The target is a calcineurin-like phosphoesterase domain-containing protein from Bacteroidales.

Target sequence: MNKIYFTADLHFGHTNILKHQPNRLFAGENDSTKHDEWLLELWRNTVGKKDMIYILGDLTFLKSEGARLLLEKLPGRKYMVVGNHDGSIKAYRQYFMRFEDIIDLTVKPTLCPEIPENVMLTMCHYPMVTWNHKPYGSIMLHGHCHGKLDEYNASSPDLLFDVGIDGKLASKYGGFIPMEAIYAETMAKTGGLSTHQ

Starting minibinder sequence: HLTRAERLQAEANRLEEELDAALDDEEARAGVARKVRRFVRRVERFLASPGDGSDEDRRQRRMLRIHLEAAKLMFRVAYGKSADDD

Backbone model:
Amino acid sequence: MNKIYFTADLHFGHTNILKHQPNRLFAGENDSTKHDEWLLELWRNTVGKKDMIYILGDLTFLKSEGARLLLEKLPGRKYMVVGNHDGSIKAYRQYFMRFEDIIDLTVKPTLCPEIPENVMLTMCHYPMVTWNHKPYGSIMLHGHCHGKLDEYNASSPDLLFDVGIDGKLASKYGGFIPMEAIYAETMAKTGGLSTHQ
Amino acid sequence: HLTRAERLQAEANRLEEELDAALDDEEARAGVARKVRRFVRRVERFLASPGDGSDEDRRQRRMLRIHLEAAKLMFRVAYGKSADDD
Repeated sequence: MNKIYFTADLHFGHTNILKHQPNRLFAGENDSTKHDEWLLELWRNTVGKKDMIYILGDLTFLKSEGARLLLEKLPGRKYMVVGNHDGSIKAYRQYFMRFEDIIDLTVKPTLCPEIPENVMLTMCHYPMVTWNHKPYGSIMLHGHCHGKLDEYNASSPDLLFDVGIDGKLASKYGGFIPMEAIYAETMAKTGGLSTHQ
Repeated sequence: HLTRAERLQAEANRLEEELDAALDDEEARAGVARKVRRFVRRVERFLASPGDGSDEDRRQRRMLRIHLEAAKLMFRVAYGKSADDD
């Protein structure tokens, strides 16, 4: 069966991320070459050709042709949630199954057998405080914050998770977050999804 | 020419970078806090103005409202107080 993964804030080609994110492998390096190779290997070792990956923004800082060449190297069916630094890949939307500001998705066990029930997701690059079907247990996935909201998200009753590469969830699951991990984290937080009031 | 909404989105991007850079520097953090409060006021003023009724304008305003609420949340987490009135 095909797997579903979530990530954000990879920042391919972004040397300045290495100066500002101490948790990132190769922090302090003067160029992004080793960092980008590490991310590419992580992706190739995680995402199979038929797997689905949702990228919740800030994929690459590479220039237009560099961005195109990168996209050709990344396996899997790619779904893009647009972030604040994604201008260079707008011209290459054909590499993505979806390319939107916000994605609402219901993941069913027929698509993801590792989950026992339907799971509603709202995906945005930015953390949201109100989202579609929030009272019915829809889960908010975001990036942007580079782990800085992890304590807030953990202590909040809201189903709000940072899937970015710099966050605690990425660290816990070895990089990209599989769908069953989102479900497990939700169960740990609430004891169960509520579809009833 | 960039629209007003596009200019405000670019400002949000720059403030995000400044906040990240200033997180461990208390003097820089005070300056960033003032910029975030000014940004919040500018976005609120823009959103209070009438739109042009287009689908693009509605989409841009929706995204700016999301930026605004995210900035307020991150400000509260970073500084322990509201960006709105103080």

Every structure here is predicted, and every effect comes from comparing computed interfaces rather than from measurement.

## Mutant 1: L73K

The L73K mutant should bind the target far less avidly than the running best, for now our starting design. L73, on the binder's third helix, rests against the target's helical residues L149 and Y152. With lysine there, the binder can no longer be placed with confidence, so we have no new contacts to read. A reasonable inference is that this greasy patch takes poorly to a charge.

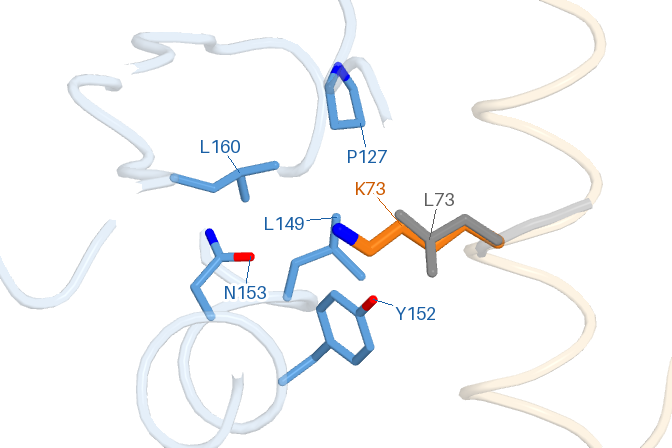
L73K laid onto the earlier pose, with the old side chain gray, the new one orange, and target residues including L149 and Y152 blue. The close-ups each come from a single predicted structure, whose polar contacts are dashed; the description keeps to bonds found in a majority of the models.

## Mutant 2: N13Q

Next is N13Q, which hurts predicted binding. On the binder's first helix, N13 hydrogen-bonds to the target's loop residue N84, including its backbone. Glutamine offers the same amide one carbon farther out, yet finds no lasting partner. The binder's E69 gains hydrogen bonds to target T130, but its E16 and H67 lose theirs to target H144 and Y126. The longer amide may fit this particular arrangement less well.

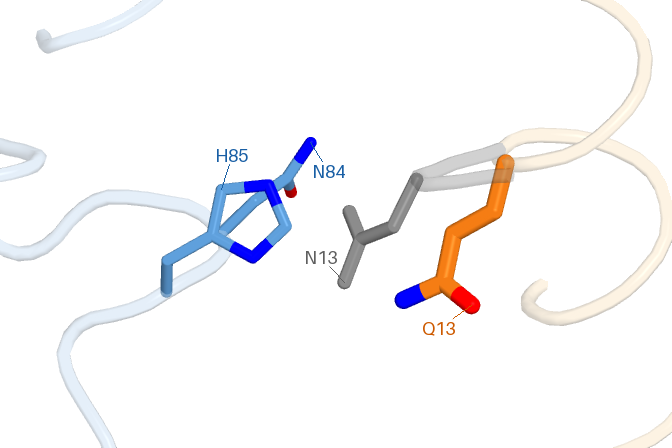
N13Q beside the target's N84 and H85.

## Mutant 3: V77I

Benchmarked against the running best, V77I ranks lower for predicted binding. Both side chains, on the third helix, touch the target's L149 and Y152, but with isoleucine the pose shifts. The binder gains contacts around target M128 and T130, while its L23 leaves target K148 and its M63 leaves target Y126. Perhaps the extra carbon fits only if the whole binder moves.

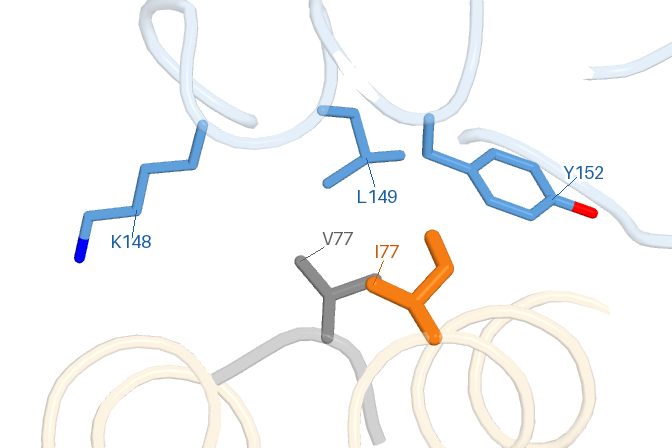
V77I with the target's K148, L149 and Y152.

## Mutant 4: D20S

Applied to this binder, D20S is predicted to be beneficial for binding. D20, on the first helix, forms a salt bridge with the target's K148, and serine replaces it with a backbone hydrogen bond to that same lysine. The binder's E17 gains a hydrogen bond to target H85, although its E16 and H67 lose bonds to target N84 and Y126. A small, neutral residue may let the helix settle more comfortably. We carry D20S forward in the running best.

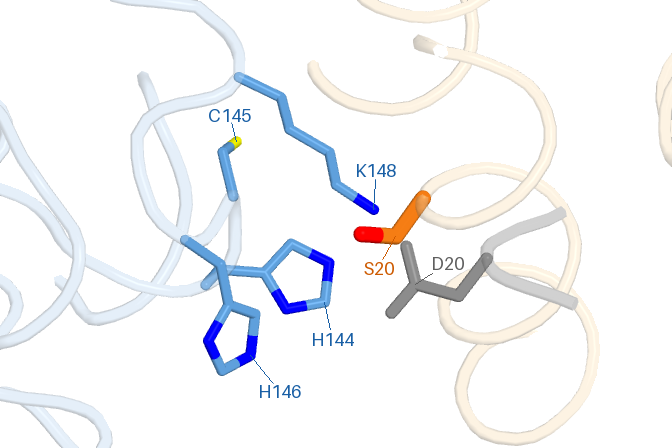
D20S, with the old binder laid onto the new pose, near the target's H144, C145, H146 and K148.

## Mutant 5: A70G

The A70G mutant should bind about as well as the running best. Alanine's methyl group, on the third helix, leans on P127 in a target loop, and glycine only grazes that proline. This small contact apparently contributes little. With nothing gained, we keep alanine.

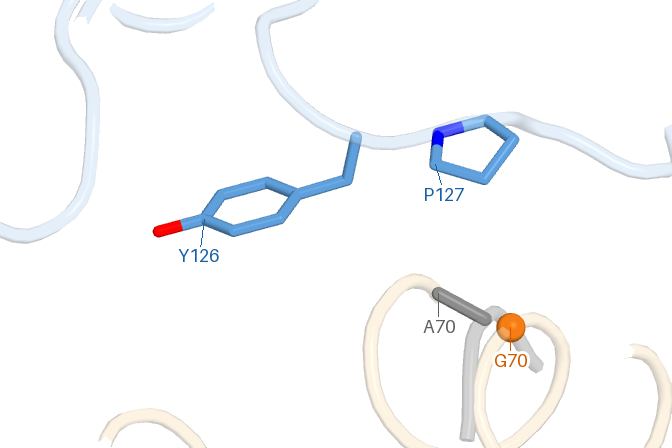
A70G next to the target's Y126 and P127.

## Mutant 6: H67R

Now consider H67R, which helps predicted binding. In the running best, H67 on the third helix lies against the target's Y126 without a hydrogen bond. Arginine keeps the contact and adds that bond, plausibly because it is long and flexible, with several donors at its tip. That seems to outweigh the binder's I66 leaving target C124 and its R59 approaching the like-charged target K90. H67R joins D20S in the running best.

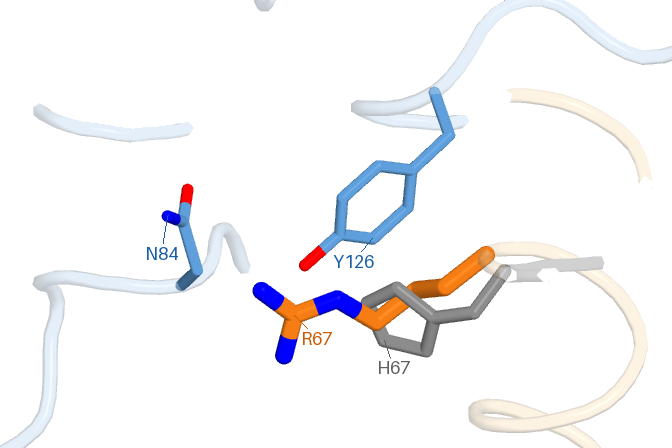
H67R with the target's N84 and Y126.

## Mutant 7: R62L

Set against the running best, R62L ranks about equally for predicted binding. Arginine and leucine alike only brush the target's I102 from the third helix. The binder's E69 picks up target V129, and its R59 moves away from target K90, to no net effect. Position 62 looks peripheral, and arginine stays.

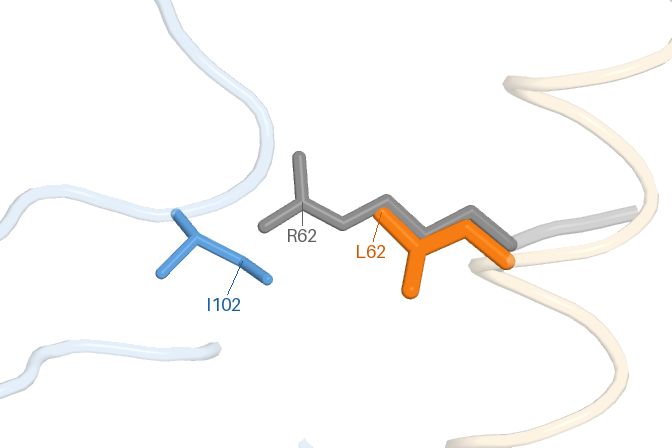
R62L near the target's I102.

## Mutant 8: A21V

The A21V swap is predicted to be neutral for binding. This first-helix position skims the target's K148 with either side chain, so the added bulk seems to find little to grip. The binder's M74 gains contact with target L149, but the running best is unchanged.

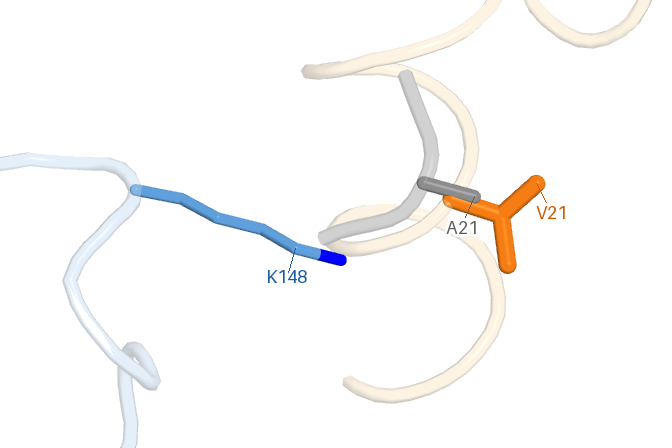
A21V near the target's K148.

## Mutant 9: N13T/R62Y

The N13T/R62Y mutant should bind much as the running best does. By now the binder's N13 makes only glancing contact with target N84 and H85, and threonine does the same. Tyrosine at 62 does reach far enough to rest on target I102, yet the pair brings no advantage, and neither swap is kept.

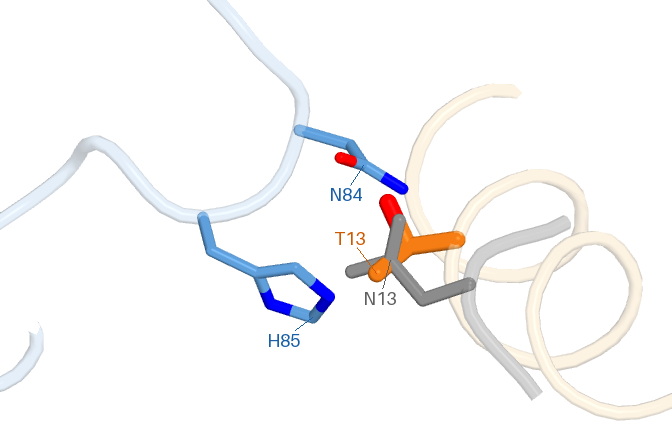
The N13T swap beside the target's N84 and H85.

## Mutant 10: R59D/L73R

Taken together, R59D/L73R hurts predicted binding. R59, on the third helix, forms a salt bridge with the target's D101. Aspartate, which shares D101's charge, makes no lasting contact. Arginine at 73 leaves target Y152 and reaches farther, hydrogen-bonding to target N153 and pairing with target D158. The pose shifts, and although the binder's R62 takes over the bridge to D101, its M63 and I66 both come off target Y126. The new polar contacts apparently fail to repay the losses, but we cannot divide the blame between the swaps.

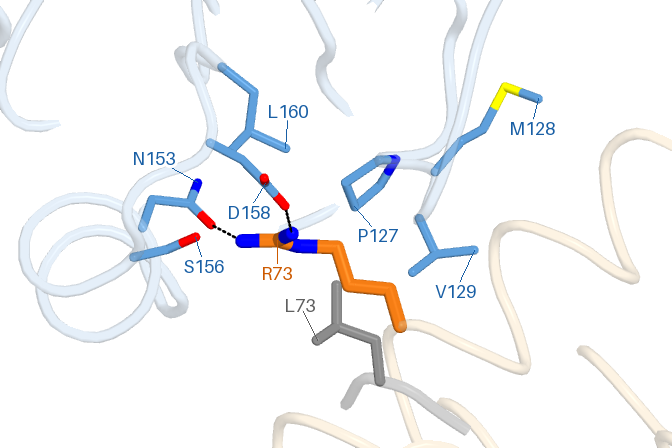
The L73R swap among target residues including P127, M128, N153 and D158.

## Mutant 11: N13K

Compared with the running best, N13K ranks about level for predicted binding. Lysine lies along the target's H85, where asparagine only skirts N84 and H85. With N13 so loosely engaged in this design, there is probably little to lose, unlike when we tried glutamine. Asparagine stays.

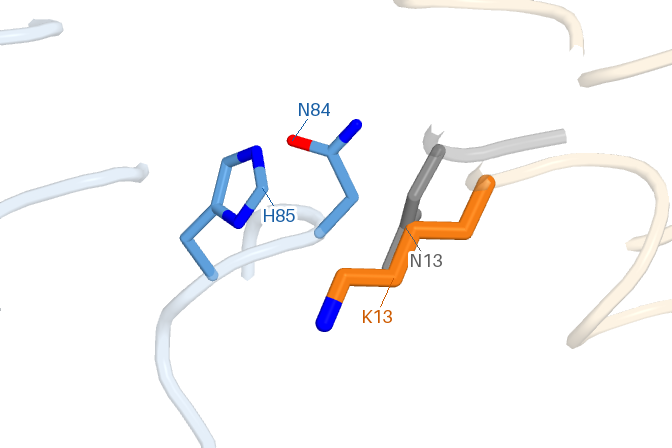
N13K with the target's N84 and H85.

## Mutant 12: E16V/R76N

Applied to this binder, E16V/R76N is predicted to be strongly detrimental to binding. E16, on the first helix, both touches and hydrogen-bonds to the target's loop residue H144. Valine still touches it, but its side chain cannot hydrogen-bond. On the third helix, asparagine at 76 gives up arginine's faint contact with target Y152. The lost hydrogen bond is the likelier cause, though this pair cannot establish that.

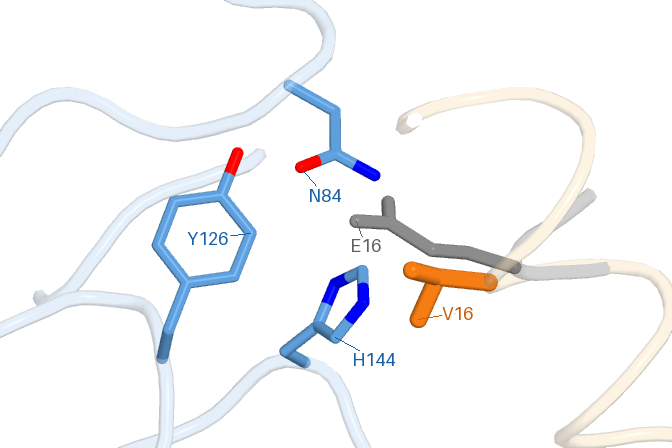
The E16V swap with the target's N84, Y126 and H144.

## Mutant 13: M63H

The M63H mutant should bind much less avidly than the running best. From the third helix, methionine spans the target's D101 and Y126. Histidine stays with D101 and even hydrogen-bonds to it, but loses Y126. We can infer that a flexible, nonpolar chain reaching the tyrosine is worth more here than an added polar bond.

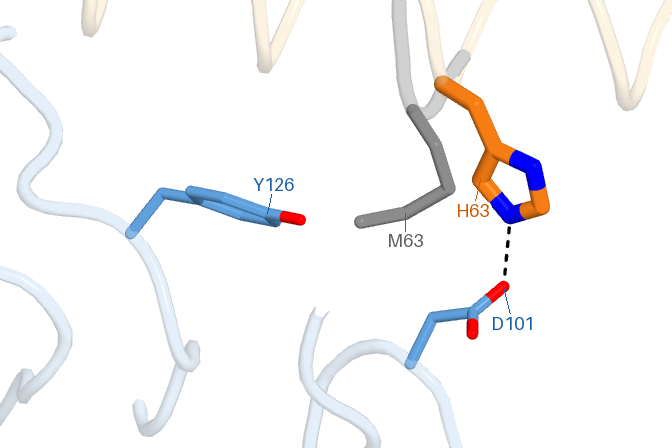
M63H with the target's D101 and Y126.

## Mutant 14: L19I/A71L

We come to L19I/A71L, which helps predicted binding. Neither position, on the first and third helices respectively, holds a stable contact with the target before or after. Elsewhere, the binder's M63 gains target I102 and its M74 gains target L149, while its L23 and D24 let go of target K148. The swaps may adjust how the helices sit together, but the contacts do not settle the cause or which swap matters. Both enter the running best.

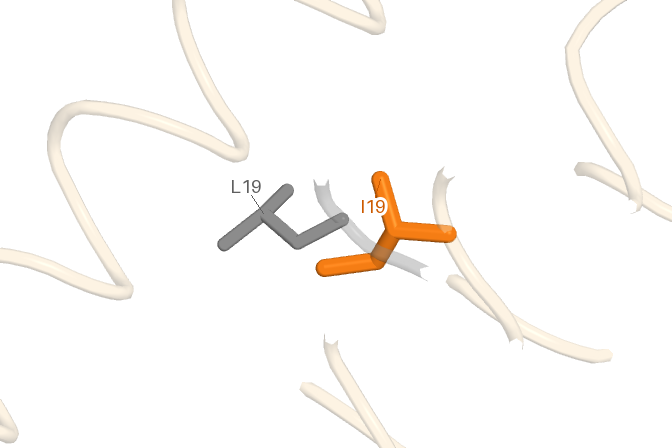
The L19I swap, with no target residue close enough to be drawn.

## Mutant 15: E16N/R62F

Benchmarked against the running best, E16N/R62F ranks lower for predicted binding. The shorter asparagine at 16 hardly reaches the target's H144 and loses the hydrogen bond, while phenylalanine at 62 settles on target I102. Since earlier swaps at 62 made little difference, suspicion again falls on losing glutamate, though it is not tested alone.

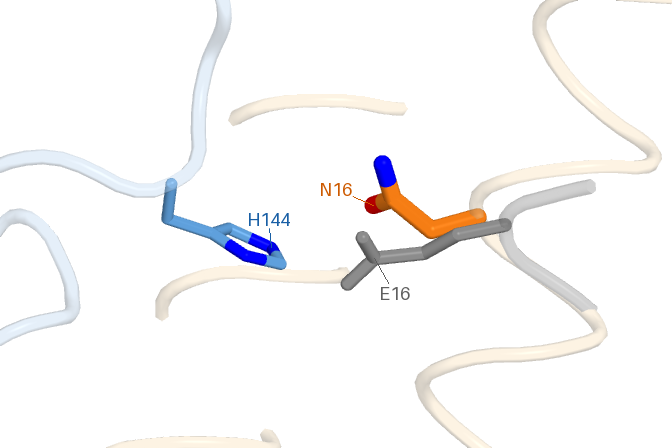
The E16N swap near the target's H144.

## Mutant 16: L73E

The L73E swap is predicted to be highly detrimental to binding. Leucine touches both L149 and Y152 of the target. Glutamate keeps Y152 and hydrogen-bonds to it, as the binder's R76 now does too, but it loses L149. Recalling the lysine and arginine mutants, we can infer that this site prefers a nonpolar side chain to either charge.

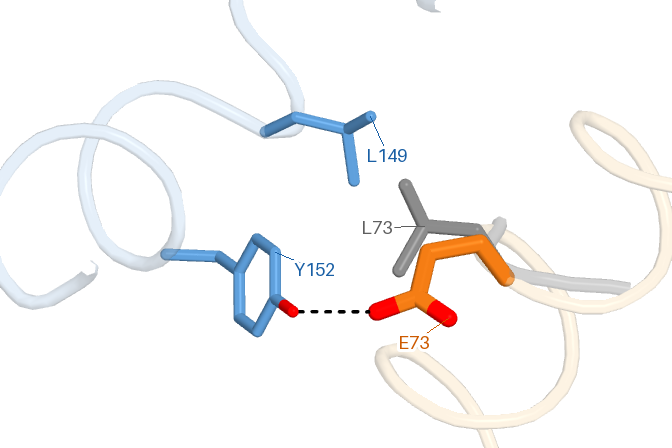
L73E with the target's L149 and Y152.

## What this target wants

The best design overall carries L19I/D20S/H67R/A71L. It is predicted to bind far better than the start, with a confidently modelled interface.

Final sequence: HLTRAERLQAEANRLEEEISAALDDEEARAGVARKVRRFVRRVERFLASPGDGSDEDRRQRRMLRIRLEALKLMFRVAYGKSADDD

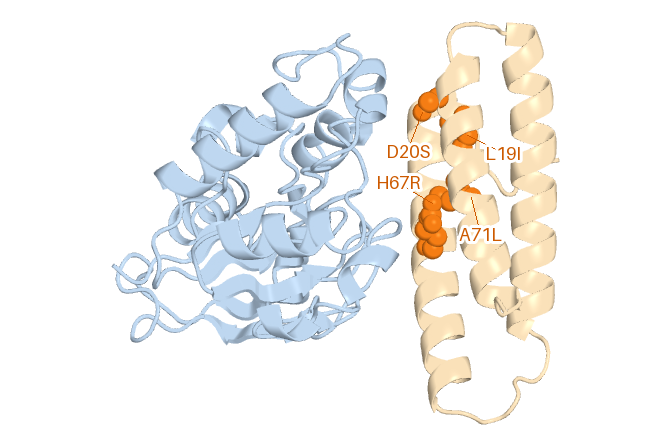
The whole final complex, with the target pale blue, the binder pale orange, and side chains that differ from the start as orange spheres.

The predictions favor a largely nonpolar face on the binder's third helix. Leucine at 73 and valine at 77 cover the target's L149 and Y152, with the binder's M74 on target C145 and L149. Methionine at 63 spans target D101, I102 and Y126, and the binder's I66 rests on target Y126 and M128. Arginine is preferred to histidine at 67, against target Y126, and the binder's R59 supplies a salt bridge to target D101, though its value is never isolated.

On the first helix, the predictions favor polar partners: serine at 20 for the target's K148 and, probably, glutamate at 16 for its H144. Away from the interface, they favor I19 and L71 as a pair. Binder positions 21, 62 and 70 tolerate the swaps tried, as does 13 once it is loosely engaged.

They disfavor a charge at 73, extra bulk at 77, histidine at 63 and, in the starting design, glutamine at 13. Above all, they argue against giving up nonpolar contact with the target's Y126 or L149 in exchange for a new hydrogen bond.